A tryptophan flanked by tyrosines and lysines is the most distinctive residue of this site on ribonuclease H from Steinernema glaseri. The site also takes in a lysine- and arginine-rich loop and a patch where two threonines lie near the start of a helix.

Target sequence: MLRRRRCSHCGTEVRSAVVYTDGACINNGRNAYAGFGVFWGDDHRNNVSEPFSNGPATKTRAALEAVRHAIKQGVDKDLDCMTIRSDMQYLVNAHTEYVKKWRKNGWKTSRGKLVADGDLHQAIEDLRKNFFVRFEHVPADENGMADQLATQGAEEARGH

Starting design, an 88-residue minibinder: MTDEEMEKFSIEVEQGKNVEKFLDYIKDDKNFKEFMEWAFDAVGLFDEKMLELLEENKDEYIEKFKKDEGPLPTAKVDADELYKKANQ

Modelled complex:
Amino acid sequence: MLRRRRCSHCGTEVRSAVVYTDGACINNGRNAYAGFGVFWGDDHRNNVSEPFSNGPATKTRAALEAVRHAIKQGVDKDLDCMTIRSDMQYLVNAHTEYVKKWRKNGWKTSRGKLVADGDLHQAIEDLRKNFFVRFEHVPADENGMADQLATQGAEEARGH
Amino acid sequence: MTDEEMEKFSIEVEQGKNVEKFLDYIKDDKNFKEFMEWAFDAVGLFDEKMLELLEENKDEYIEKFKKDEGPLPTAKVDADELYKKANQ
């Protein structure tokens, strides 16, 4: 949802959006397929439903890709800020709290490896360097449209 | 299990594969400790106090894992919350 409004904190006019994101993973017993969804609104031209193919097909990676894609859309549309809604509490916690720890640790485990899914976490944080993004958790029953787009993307990965 | 085997197991469970096998595996306290040690280290959040809290609250974490539909995300959230609680 694109709009102009004054920021309640500073009074400056801003262009902003609130979008819902989700990832989905399906399997047939042998292979797993993932997809991601970004929901801007009913019949919105900016809605995204795509197969996910960047590494292991997991719900977590697909959900992170949905966020990365949504933020990239916001940057490309020259928005001032964006709110990302997700029903994955870990994702919200990661990008509001855990990134502080990861930056201090150089994004590494005690064994010197990149933290799990660190490639996507870093990509998200790189986009945020010059673009304000707020993360909000929503219950799963309030994220159905993004889930539907993500599932459709996973079905496309499996079938076509 | 090796780190590679744990990673593979974690990915399978996140894909909805072998979830009952995973739940049976972590019923054993040694297996639970070993897996959680690996899992929290994998996201750079491991701490000896966190592991102790996890072991003391195993059933709570298993219930949250079942609710949140993901092994690593559920475990990470639960450990951080317990750590904060223990240091109040």

Every structure here is predicted, and every effect reflects a computed assessment of the interface rather than a measurement. Each step mutates the working design, the best binder so far.

At the outset, the binder's first helix lays E14 against the target's T58 and T60, and Q15 against its C25 and A32. Binder residues D41 to L45 meet the target's basic loop and the area around W102, while helix 6 faces the target's Y90.

Step 1 makes M50K in helix 4 and T74V in helix 6, where neither original residue has a stable contact with the target. The pair ranks higher and becomes the working design. The new side chains also stay clear, but the binder's K17 now rests on the target's N31, and its V77 on the target's Q89. A subtle change in how the binder sits may be responsible, though neither mutation can be credited alone.

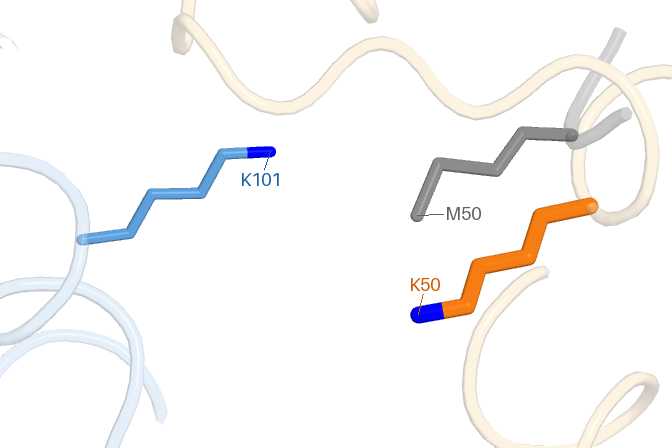
M50K is shown with the old side chain in gray, the new one in orange and the target's K101 in blue. The close-ups each come from a single predicted structure, whose polar contacts are dashed; the text follows the consensus of the predictions, so the two can differ.

Step 2 combines D3E and Q15E in helix 1. D3 forms a salt bridge with the target's R111, while Q15 fits against the target's C25 and A32 and hydrogen bonds to N27 and the A57 backbone. Predicted affinity falls sharply. E3 keeps the salt bridge, but E15 retains only the A32 contact, and the binder's I11 and E14 also lose interactions. Glutamate cannot donate a hydrogen bond as glutamine does, which may explain the loss, although D3E could contribute.

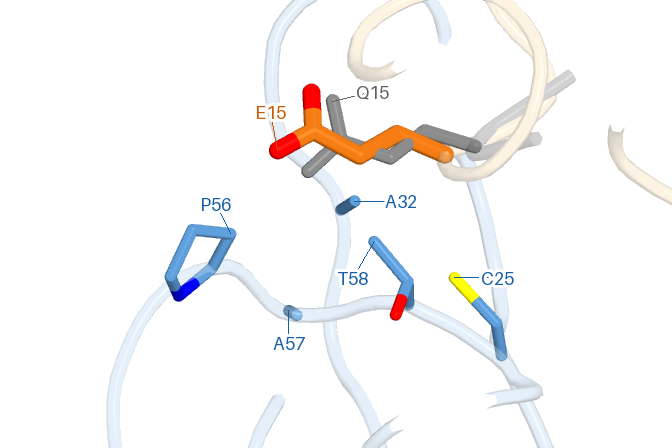
Q15E is shown with the target's C25, A32, P56, A57 and T58.

In step 3 the mutations are E14W and E69H. E14 lies against the target's T58 and hydrogen bonds to both the side chain and backbone of T60, and the loop residue E69 touches the target's M88. This variant ranks far lower. No reliable binding pose emerges, so there are no new contacts to read. Plausibly a bulky indole cannot replace a carboxylate at this polar spot, but the two mutations are not separated.

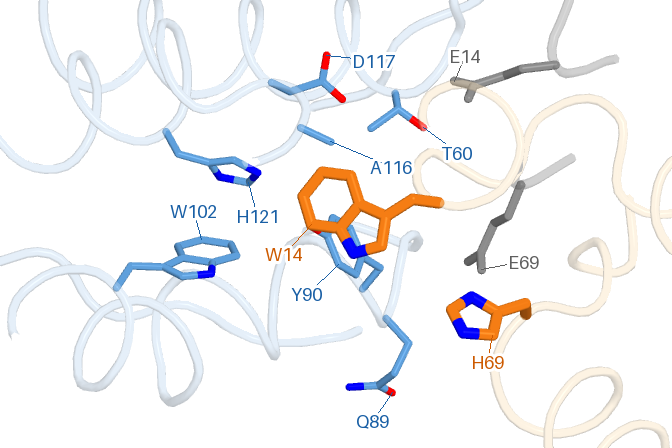
E14W and E69H are overlaid on the earlier pose, with target residues including T60, Q89, Y90 and W102.

Step 4 tries P73K, replacing a helix 6 proline that leans on the target's Y90. It is predicted to be neutral and is not kept. The lysine finds no lasting partner and the binder shifts: its E14 leaves the target's T58 and T60, while its D41 gains contacts with the target's T109 and R111, and its L45 a backbone hydrogen bond to the target's K101. Gains and losses may roughly cancel.

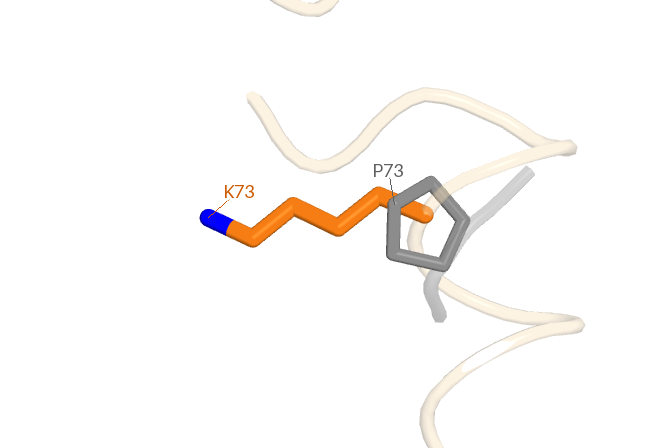
P73K is shown with the old binder superimposed on the new pose.

Step 5 is L45R, in the loop after helix 3, where leucine sits against the target's Y98. The predicted effect is negative. Arginine still touches Y98 and even adds a hydrogen bond to it, so the contacts alone do not explain the result. A positive charge may be unwelcome so near the target's K101.

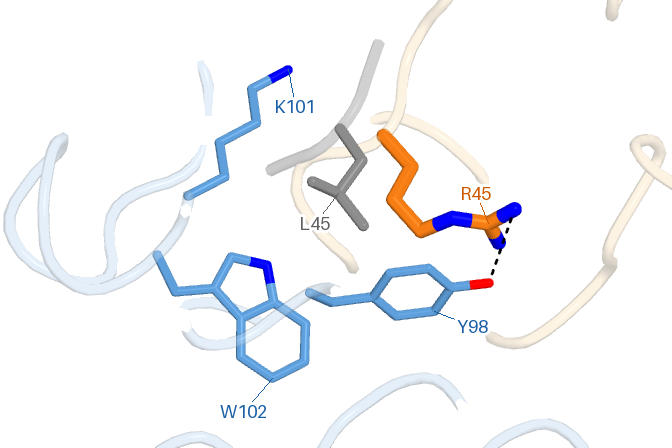
L45R appears beside the target's Y98, K101 and W102.

Step 6 pairs E7T with P73K. E7, in helix 1, makes a salt bridge to the target's K113, and P73 contacts the target's Y90. The combination ranks lower. Neither new residue holds on to the target. Since P73K alone is neutral, the lost salt bridge is the likelier cost.

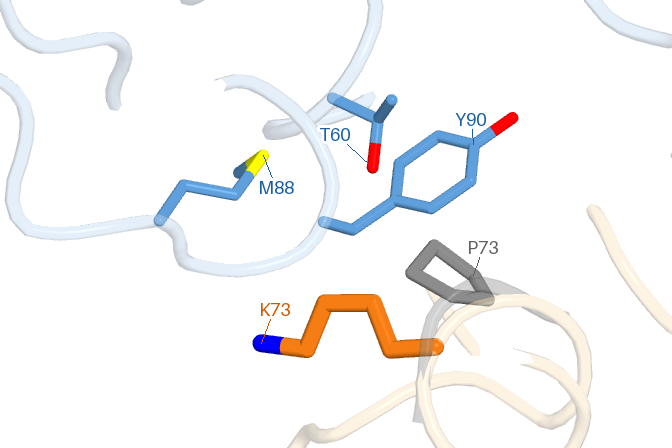
P73K is drawn with the target's T60, M88 and Y90.

Step 7 introduces Q15N and E69M, changing the glutamine that spans the target's C25, N27, A32 and A57 and the glutamate next to its M88. Together they are predicted to be strongly deleterious. N15 keeps C25 and A57 but loses N27 and A32, and M69 has no stable partner. The binder's nearby I11, E14 and K17 give up contacts too, suggesting that the shorter amide cannot seat this part of the binder, though E69M may share the blame.

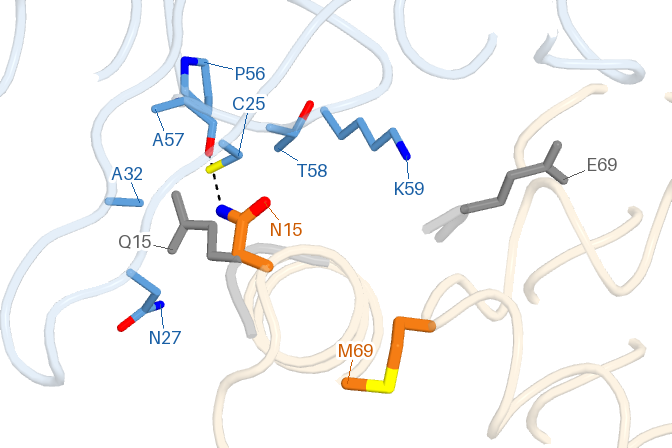
Q15N and E69M are shown with the target's C25, N27, A32 and P56 through K59.

Step 8 makes L72K in helix 6, at a leucine that only grazes the target's A116. Predicted affinity falls. K72 makes no lasting contact, the binder's K76 now reaches the target's T60 and D117, and its V77 comes away from the target's Q89 and Y90. The leucine may matter mainly for positioning helix 6.

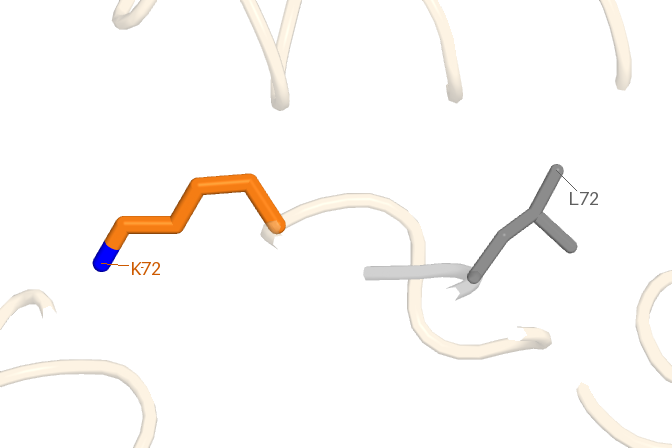
L72K is shown with the old binder placed on the new pose.

Step 9 brings together Q15F and V43I. Q15 occupies the patch around the target's C25 and A57, and V43, in helix 3, hydrogen bonds through its backbone to the target's W102. The predicted effect is strongly negative, and the binder can no longer be placed with confidence. A large ring with no hydrogen bonding groups at position 15 is the more drastic change, but this step cannot assign the cause.

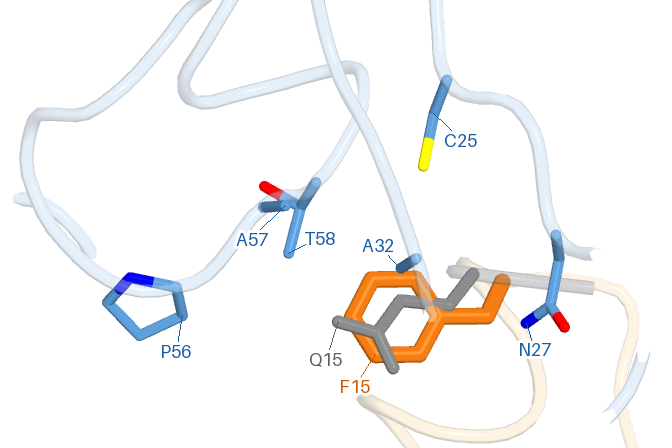
Q15F is drawn among the target's C25, N27, A32, P56, A57 and T58.

Step 10 tests E14A and P73S, at residues that meet the target's T58 and T60 and its Y90, respectively. The result ranks lower. A14 loses touch with the target, S73 just brushes T60, and the binder's V77 leaves Q89 and Y90, although its W38 and D41 gain contacts on the target's basic loop. Losing the carboxylate is a reasonable explanation, but step 4 gives up the same E14 contacts at no net cost, so loosening helix 6 may matter too.

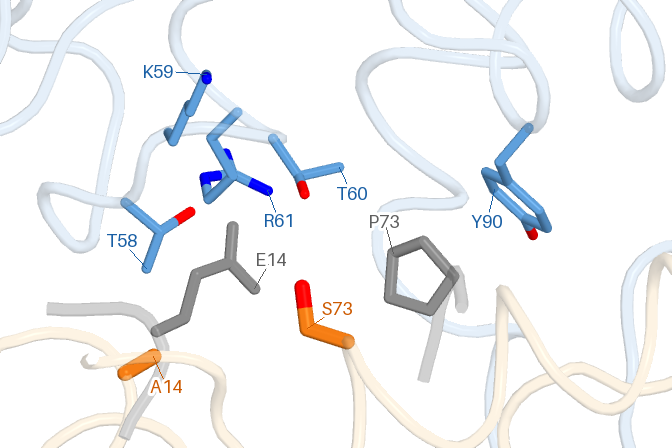
E14A and P73S appear with the target's T58 through R61 and Y90.

Step 11 combines V43I and K76Q. V43 has its backbone bond to the target's W102, and K76, in helix 6, only skims the target's Y98. Predicted affinity rises, and both mutations enter the working design. I43 preserves the backbone bond and Q76 settles against Y98. A neutral amide may suit this aromatic surface better than lysine, or the larger isoleucine may fill space. Either way, Q15F now looks the likelier culprit in step 9.

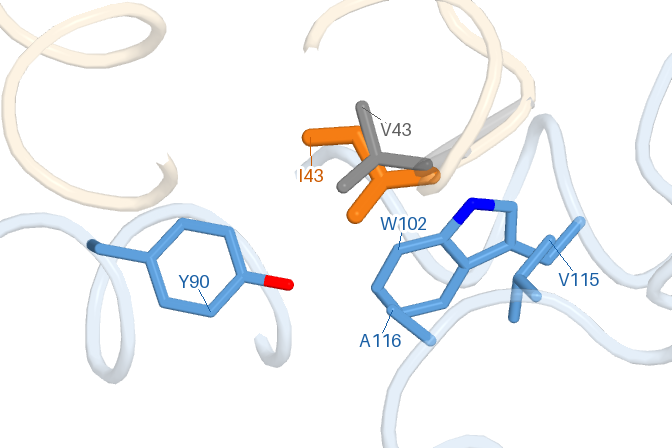
V43I is shown with the target's Y90, W102, V115 and A116.

Step 12 is G44E, at a loop glycine in glancing contact with the target's N105, K108 and V115. It is predicted to be deleterious. The glutamate reaches the target's T109 and the S110 backbone, but the binder's D41 loses its hydrogen bonds to S110, and its D3 no longer lies against the target's R111. The added side chain seems to compete with D41 for the same loop.

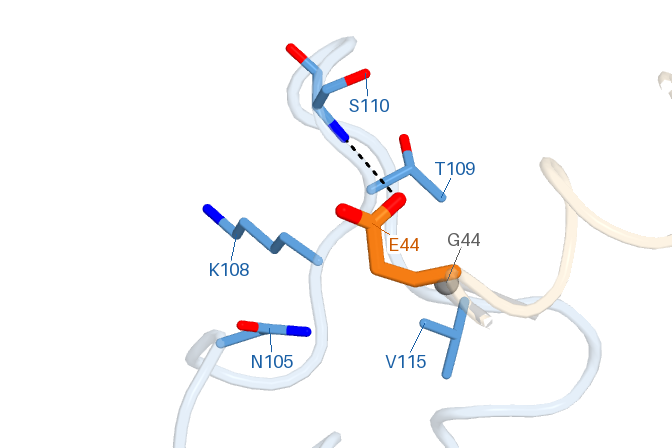
G44E is drawn with the target's N105, K108, T109, S110 and V115.

Step 13 reverses a charge with K49E, at a helix 4 position with no stable target contact. The predicted effect is positive, so the mutation is carried forward. E49 does not touch the target either, but the binder's D41 now nestles against the target's S110, and its G44 gains a backbone hydrogen bond to the target's N105. Longer-range attraction to this lysine-rich side of the site is a possible reason.

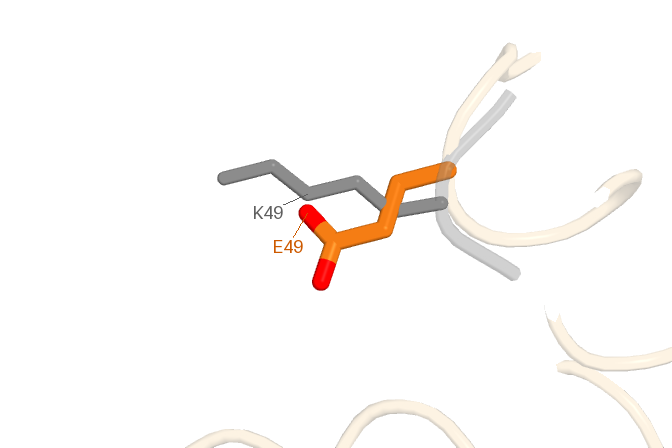
K49E is shown in close-up on the binder.

Step 14 makes D3E and Q76K. D3 pairs with the target's R111, and Q76 lies against its Y90 and Y98. The variant ranks far lower. E3 keeps the salt bridge, while K76 holds Y98 but not Y90. The binder's D80 stops packing against Y98, and its E14 trades the target's T60 backbone for T58. Restoring lysine may undo a gain from step 11, yet D3E features in the large drop at step 2 as well and cannot be assumed harmless.

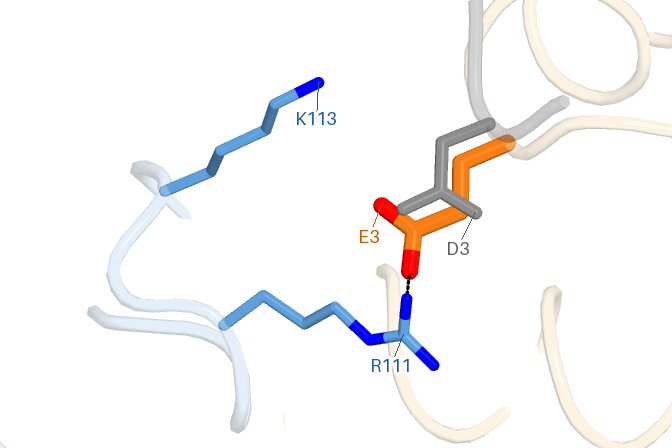
D3E appears beside the target's R111 and K113.

Step 15 tries I26V in helix 2, at a residue that does not engage the target. Predicted affinity is essentially unchanged, and the working design keeps isoleucine. Valine makes no contact either, so the missing methyl group probably matters little to the interface.

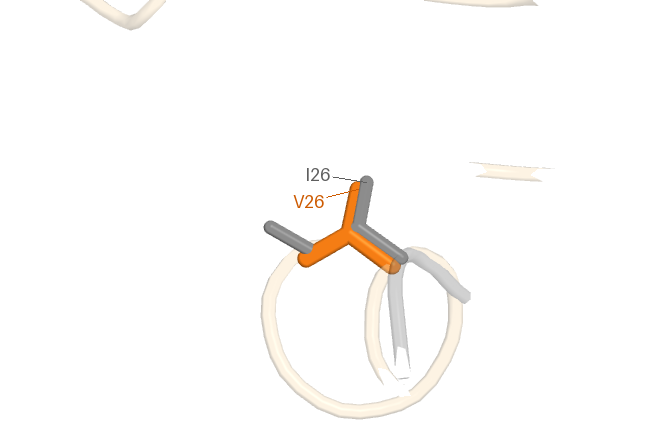
I26V is shown in close-up on the binder.

Step 16 pairs E14I with L45K. E14 hydrogen bonds to the target's T60, and L45 by now rests against the target's Y98, K101 and W102. The pair is predicted to be strongly deleterious. With no dependable pose, any reason is a guess, but isoleucine cannot make glutamate's hydrogen bonds, and lysine repeats the positive charge tried in step 5.

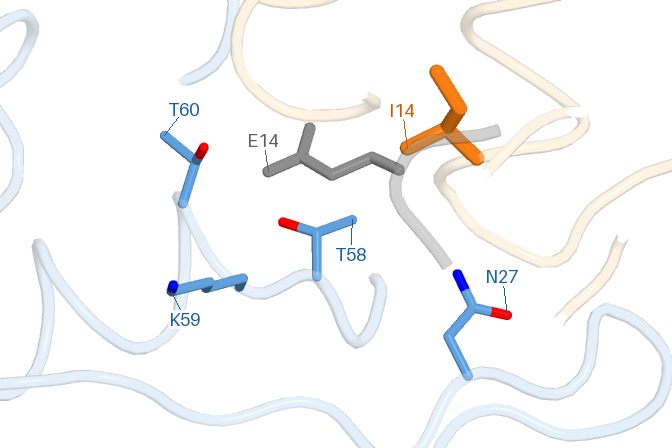
E14I is drawn with the target's N27, T58, K59 and T60.

Step 17 introduces Q15K and D68A. Q15 has its usual contacts with the target's C25, N27, A32 and A57, and the loop residue D68 lightly touches the target's K59. Predicted affinity falls. K15 keeps the backbone bond to N27 and the A32 contact but loses C25 and A57, and A68 has no partner. Lysine probably fits this patch less well than glutamine, though removing an acid near K59 could also cost something.

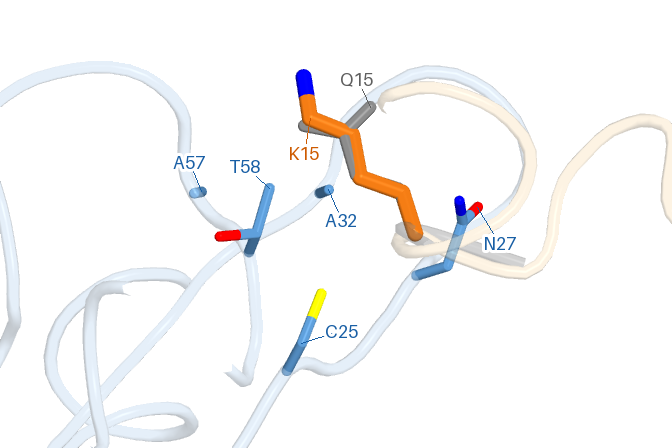
Q15K is shown with the target's C25, N27, A32, A57 and T58.

The best design overall is the one from step 13. It carries V43I, K49E, M50K, T74V and K76Q, ranks far higher than the start, and has a confidently predicted interface.

Final sequence: MTDEEMEKFSIEVEQGKNVEKFLDYIKDDKNFKEFMEWAFDAIGLFDEEKLELLEENKDEYIEKFKKDEGPLPVAQVDADELYKKANQ

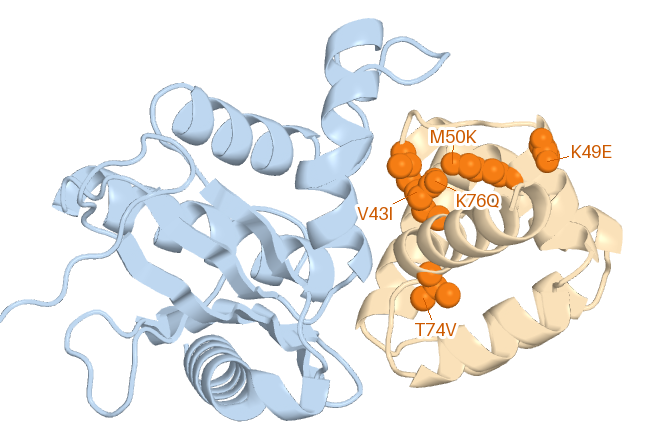
The final complex has the target in pale blue and the binder in pale orange, with side chains that differ from the start as orange spheres.

Against this target, the predictions favor a first helix with glutamine at 15, fitted between the target's C25, A32 and A57, and glutamate at 14, hydrogen bonded to the target's T60. Every variant that replaces either ranks lower, although each carries a second mutation. Toward the target's basic loop they favor acids: D3 for R111, E7 for K113 and D41 for S110. Around the target's W102, binder residues 42 to 44 supply backbone hydrogen bonds, with glycine preferred over glutamate at 44 and leucine over a positive residue at 45. The target's Y90 and Y98 are best met by an uncharged patch of the binder's I43, P73, Q76 and V77, with D80 bonding to Y98.

The predictions argue against bulky rings at 14 or 15, crowding D41, and positive charge at 45, 72 and probably 76. They also reward looking just outside the interface, since K49E and the M50K and T74V pair raise predicted affinity without any stable target contact of their own.